A tyrosine sat midway along the helical face of the target, a DUF3717 domain-containing protein from Burkholderiaceae, with charged residues to one side and a hydrophobic patch to the other. A 76-residue minibinder was modelled against this face.

Target sequence: MPSDTYSISELEIAINYWRERFPSRGDELALCPEASALATLYASMIVHAQQTFSFQEQNGRVRAALDAAYEVLQR

Starting binder sequence: QNASSLDLVFRIVIVVQALREARESGNEALFSASREPLEKLRRRLERARREVSDPRQAKQISKAEKMIKSILEFIQ

Modelled complex:
């Protein structure tokens, strides 16, 4: 079942959630820890031309960051 | 295809930040595989720069260009 499968666009939405919740200063492009953990997954997807990822394959930090973002966003 | 230069800047910031952390933590596989994808992003950023008229967006694009150039020099 593809219910464990998320798109790169869904990951971008989660990263944006954390960026907006803990915004960097305008000229500093730093990411909060949650956004940073998601960014590592995102970079891997970009580098390997991946369009989807498996939630269950991710480490606990990534899973927790995704869960928290999606709970609030209800997308 | 990106709808605005801000979205592209956001993507580049995220990717470069993650690659810097990968280098520091010894994740060499991700880092070494990143040259071609980064070059594609840089080319997209160059197109966005030619289309931008807003000075704030131009400054953000210049920042992103410096970030991607810096990381590319390191992985050569």
């Amino acid at each position: 079942m593809p219910s464990d499968t998320y798109s790169i666009s869904e990951l971008e939405i989660a990263i944006n959630y954390w960026r907006e919740r803990f915004p960097s200063r305008g000229d500093e492009l730093a990411l909060c820890p949650e956004a940073s953990a998601l960014a590592t997954l995102y970079a891997s997807m970009i580098v390997h031309a991946q369009q989807t990822f498996s939630f269950q394959e991710q480490n606990g930090r990534v899973r927790a960051a995704l869960d928290a973002a999606y709970e609030v966003l209800q997308r | 295809q990106n709808a605005s230069s801000l979205d592209l800047v956001f993507r580049i910031v995220i990717v470069v930040q993650a690659l810097r952390e990968a280098r520091e933590s010894g994740n060499e596989a991700l880092f070494s595989a990143s040259r071609e994808p980064l070059e594609k992003l840089r080319r997209r950023l160059e197109r966005a720069r030619r289309e931008v008229s807003d000075p704030r967006q131009a400054k953000q694009i210049s920042k992103a260009e410096k970030m991607i150039k810096s990381i590319l020099e390191f992985i050569q």

All structures and binding effects here were computed rather than measured, and may be mistaken. Each variant was compared with the parent sequence, meaning the best design up to that point.

## V15→H

Binder V15, in helix 1, rested against target Y42, A43 and I46. The predicted verdict on V15→H was an equivalent binder.

Histidine kept A43 and I46 but lost Y42, while binder E21 gained a hydrogen bond to target T40 and binder A33 met target V47. These changes may have offset one another. The parent sequence stayed as it was.

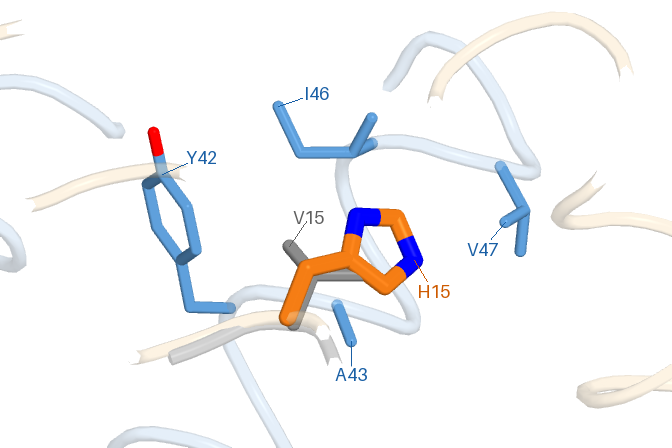
V15→H with target Y42, A43, I46 and V47, showing the old side chain in gray, the new one in orange and target residues in blue. These views use one predicted model apiece and draw its polar contacts as dashes; a bond that most other predictions lack is treated as absent in the text.

## R11→Y

Binder R11, in helix 1, formed a salt bridge with target E12 and both hydrogen-bonded to and lay against target Y42. The R11→Y variant was predicted to bind far worse.

No reliable bound arrangement emerged, and the mutation was dropped. A rigid, neutral ring probably could not replace arginine's flexible chain and positive tip.

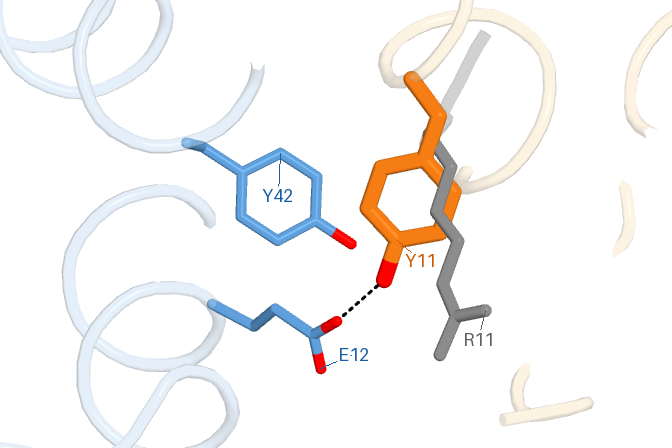
R11→Y with target E12 and Y42.

## P37→A and L41→E

In binder helix 2, P37 sat against target V47 and L41 grazed target I46. Our calculations indicated that P37→A with L41→E strongly disfavored complex formation.

The binder could not be placed with confidence, and neither mutation was kept. Trimming a nonpolar contact or putting a charge near the hydrophobic patch could each have hurt, but their effects were not separated.

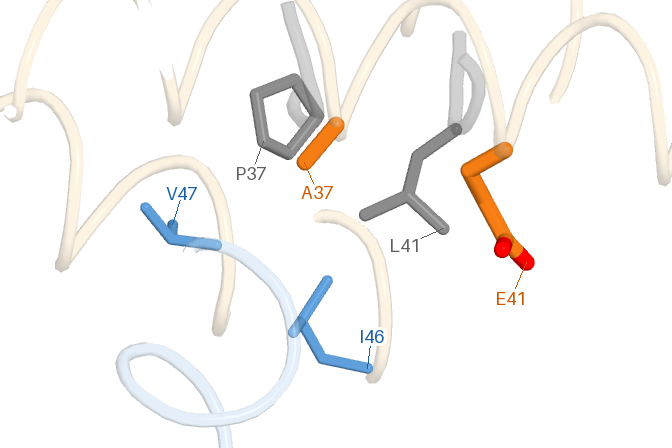
P37→A and L41→E with target I46 and V47.

## V15→E

V15→E put an acid in place of the binder valine that touched target Y42, A43 and I46. The computed verdict was a severely impaired binder.

Its position on the target was uncertain, and valine stayed. Since histidine had been tolerated, the likely problem was charge more than polarity: a carboxylate is costly to pull from water onto a mostly nonpolar surface.

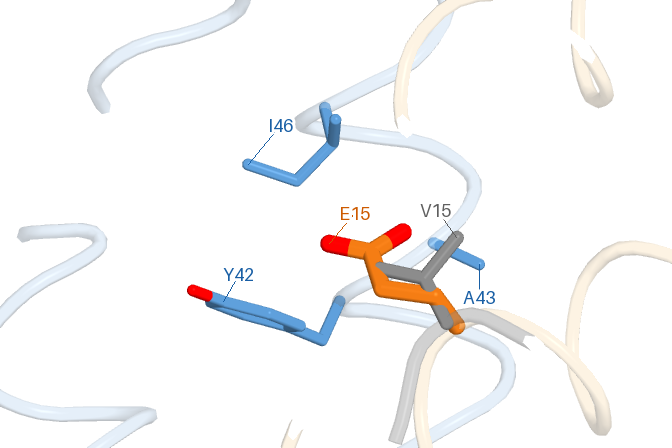
V15→E laid onto the earlier design's pose, with target Y42, A43 and I46.

## A33→L

Binder A33, in helix 2, only brushed target V47 and H48. The A33→L variant was expected to bind worse.

No dependable model of the complex showed why. Leucine may have been too large for the space at this edge of the interface, and alanine was retained.

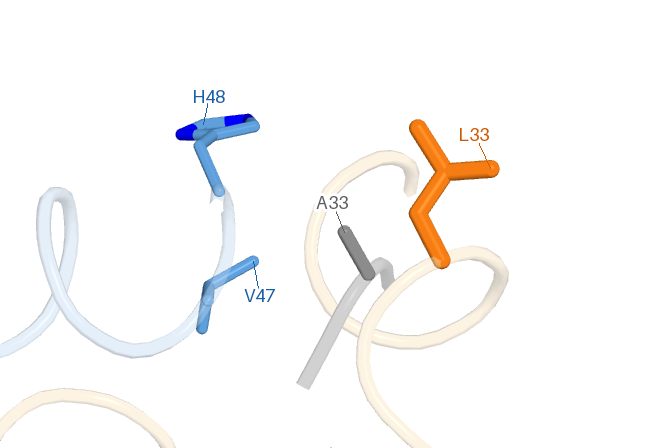
A33→L with target V47 and H48.

## L30→S

Binder L30, also in helix 2, leaned on target S44 and V47. The calculations indicated that L30→S disfavored binding.

The variant had no well-defined placement and was set aside. Small, polar serine presumably could not cover target V47 as leucine had.

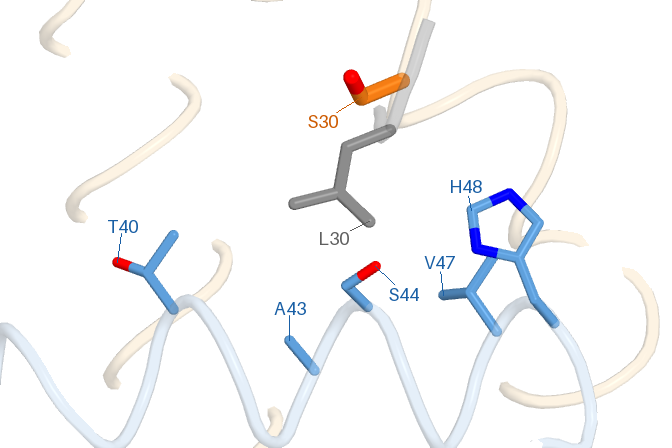
L30→S laid onto the earlier design's pose, with target T40, A43, S44, V47 and H48.

## F10→E and A22→Q

In binder helix 1, F10 lay against target R19, while A22 had no consistent partner. For F10→E with A22→Q, the predicted verdict was an improved binder.

E10 only skimmed target R19, but Q22 settled against target T40 and hydrogen-bonded to it. Binder I14 also reached target R19, and binder L19 reached target A43. Glutamine's longer polar side chain may have helped, as may an acid near arginine, though neither was tested alone. Both mutations entered the parent sequence.

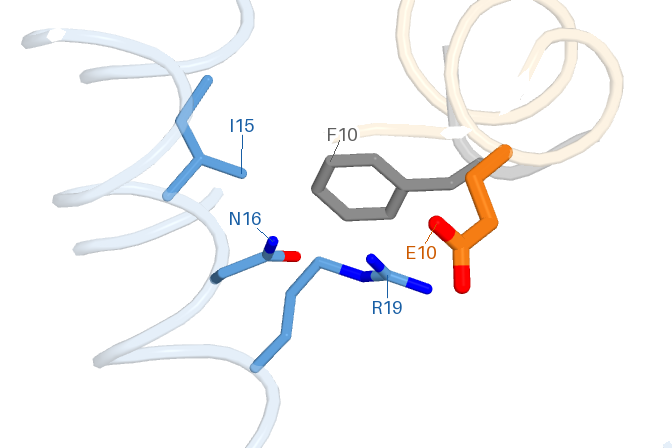
F10→E with target I15, N16 and R19.

## R11→G

In the new parent sequence, binder R11 still lay along target Y42 and hydrogen-bonded to it. The R11→G variant was predicted to bind less well.

Glycine scarcely reached Y42. Binder L6 picked up target R19 and binder P37 picked up target I46, but these apparently did not make up for the missing side chain. Glycine also tends to loosen helices. Arginine stayed.

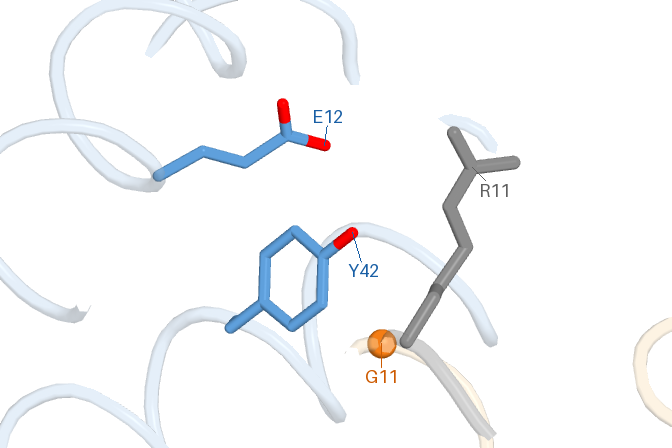
R11→G with target E12 and Y42.

## R11→F

R11→F exchanged the same binder arginine, the partner of target Y42, for a nonpolar ring. By our calculations, this greatly disfavored complex formation.

Phenylalanine touched target E12, I15, N16 and Y42, but the hydrogen bond was gone, and binder L6 lost its packing against target E12 and Y42. The ring may have crowded L6 out, so a wider footprint for one residue came at another's expense. The mutation was discarded.

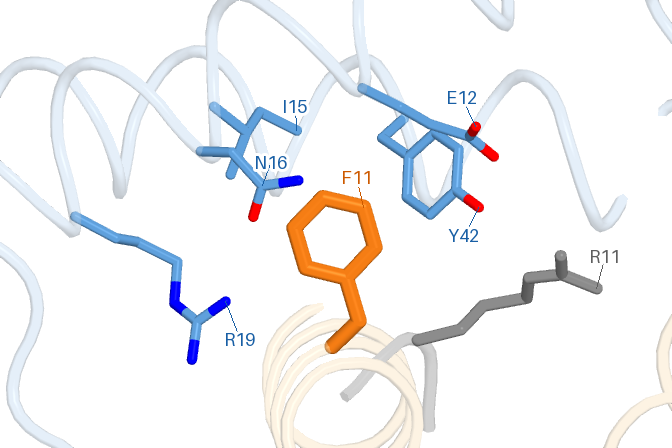
R11→F with target E12, I15, N16, R19 and Y42.

## S5→R

Binder S5, in the loop before helix 1, made only glancing contact with target E12. The modelled verdict on S5→R was a stronger binder.

Arginine formed a salt bridge with E12 and both touched and hydrogen-bonded to target S9. Backbone hydrogen bonds appeared between binder S4 and target N16 and between binder L6 and target E12, and binder E10 settled onto target R19. The long, positive side chain probably anchored the loop on this polar part of the site. It was carried forward.

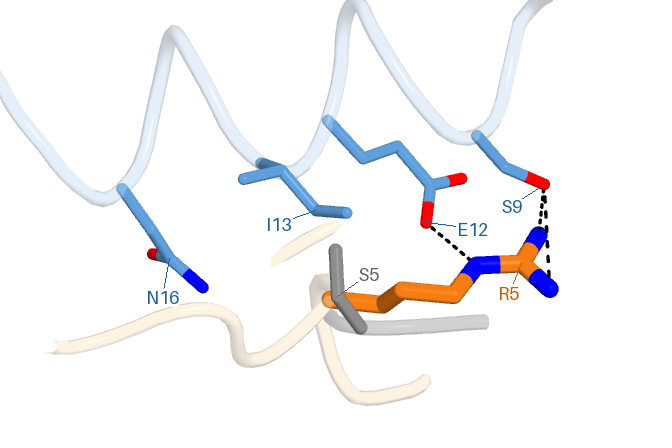
S5→R with target S9, E12, I13 and N16.

## V15→T

Binder V15 now contacted target Y42 and A43. The V15→T variant was predicted to bind better.

Threonine sat against target A43 and I46. Binder R5 added packing against target E12, while binder R11 lost its salt bridge to E12, a link present in only some parent sequences. Threonine resembles valine in shape and, unlike glutamate, is uncharged, which may explain why it fitted, though the contacts did not clearly explain the gain. It joined the parent sequence.

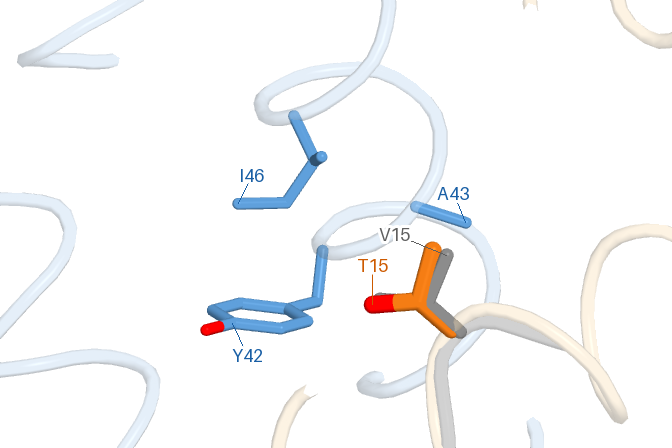
V15→T with target Y42, A43 and I46.

## F31→I

Binder F31, in helix 2, had no lasting contact with the target. Our calculations indicated that F31→I favored complex formation.

Isoleucine had none either, so the interface offered no explanation. An effect on the packing of the binder's own helices was one possibility. The mutation was kept.

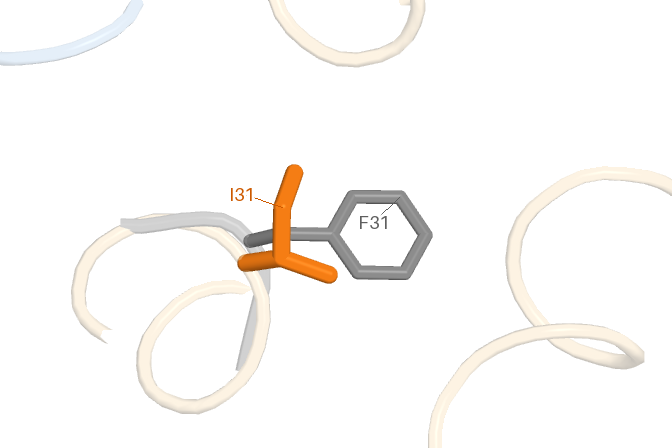
F31→I, with no target residue near enough to draw.

## A18→P and K63→R

Binder A18, in helix 1, fitted against target A39, while K63, in helix 3, had no steady target partner at this stage. The predicted verdict on A18→P with K63→R was a greatly impaired binder.

No trustworthy pose was found, and both mutations were rejected. Proline was the likelier cause, since it lacks the backbone NH needed in the middle of a helix, but it was not tested alone.

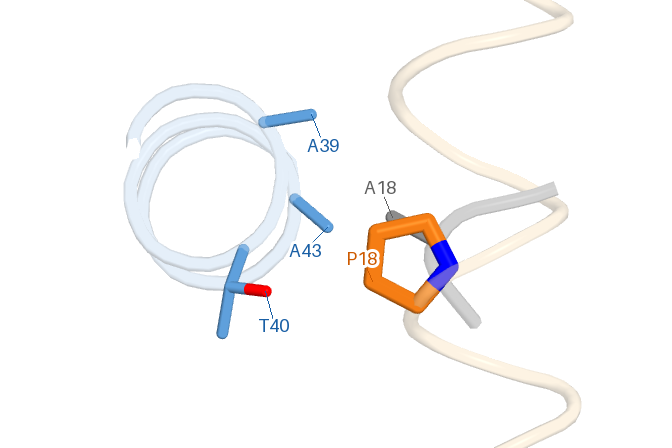
A18→P with target A39, T40 and A43.

## S34→F and L41→W

In binder helix 2, S34 touched target V47 and L41 just reached target I46. The variant carrying S34→F and L41→W was expected to bind far worse.

F34 spread over target A43, I46 and V47, and W41 met target I46. Binder I14 gained target I15, L31 and Y42, but binder T15 lost target A43 and I46, and binder L19 also lost A43. Together, the large rings seemed to displace helix 1 from the hydrophobic patch. Neither was retained.

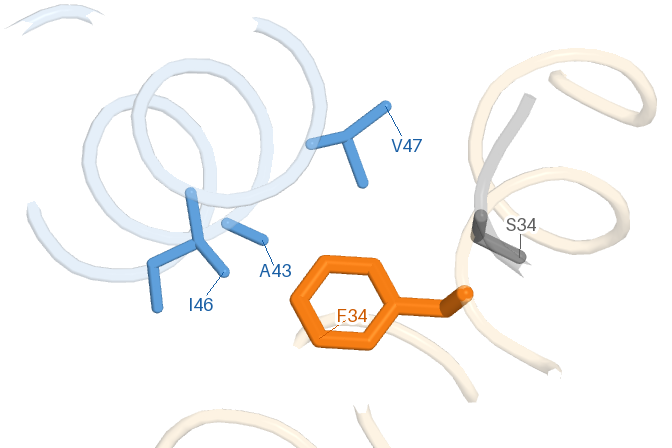
S34→F with target A43, I46 and V47.

## R11→L

Binder R11 still held target Y42 through packing and a hydrogen bond. The calculations indicated that R11→L disfavored binding.

Leucine touched target E12 and Y42 without the hydrogen bond. Binder L6, V13 and I14 gained contact with target N16, L29 and L31, respectively, but binder R5 let go of target S9 and binder L6 lost its backbone bond to target E12. Arginine stayed, its blend of reach, charge and hydrogen bonding apparently unmatched by leucine, glycine or either ring.

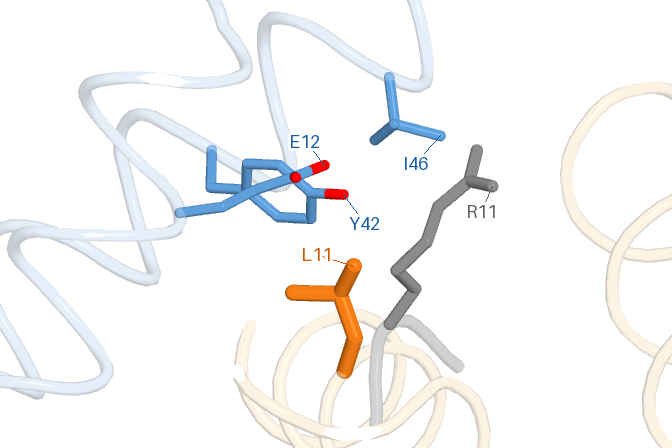
R11→L with target E12, Y42 and I46.

## L6→D

Binder L6, in the N-terminal loop, nestled against target E12 and Y42 and made a backbone hydrogen bond to E12. The computed verdict on L6→D was a much weaker binder.

Aspartate held no steady contact, and the binder shifted. Binder S4 lost its backbone bond to target N16 and binder R5 left target S9, although binder I14 gained target I15 and Y42 and binder E21 bonded to target S36. Losing nonpolar contact while placing an acid near E12 probably unseated the loop. Leucine remained.

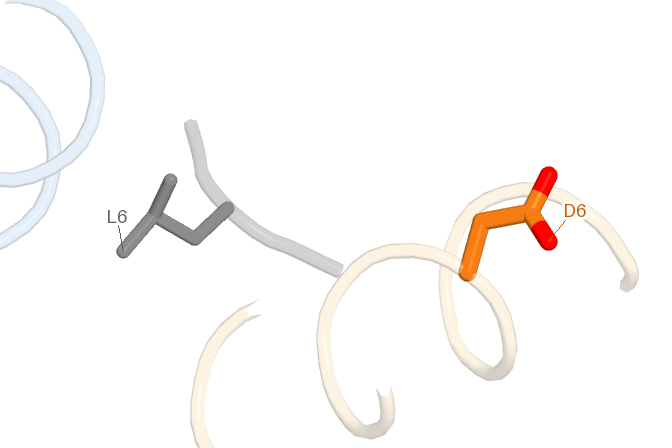
L6→D with the old binder laid onto the new pose and no target residue near enough to draw.

## What the target favored

The best design carried S5→R, F10→E, V15→T, A22→Q and F31→I. It was predicted to bind far better than the starting design, and its interface was modelled with confidence.

Final binder sequence: QNASRLDLVERIVITVQALREQRESGNEALISASREPLEKLRRRLERARREVSDPRQAKQISKAEKMIKSILEFIQ

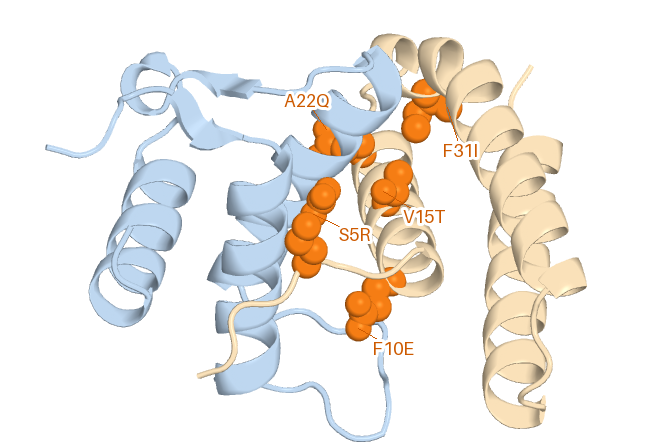
The final complex, with the target in pale blue, the binder in pale orange and side chains that differ from the start as orange spheres.

On the polar side of the site, the predictions favored an anchored loop, with binder R5 reaching target S9 and E12, binder S4 bonding to target N16, and nonpolar binder L6 covering target E12 and Y42. At binder position 11, they preferred arginine against target Y42 to every replacement tried. Binder E10 and Q22, favored as a pair, ended up salt-bridged to target R19 and resting on target T40, respectively.

On the hydrophobic side, the predictions favored a close, uncharged fit: binder T15 against target A43 and I46, small binder A18 and nonpolar I14 against target A39, and binder L19, L30, S34 and P37 around target V47. Away from the interface, they preferred isoleucine to phenylalanine at binder position 31.

The predictions disfavored acids at binder positions 6 and 15, serine at 30 and leucine at 33. On evidence from paired mutations only, they also argued against proline within helix 1, and against an acid or large rings where helix 2 met the hydrophobic patch.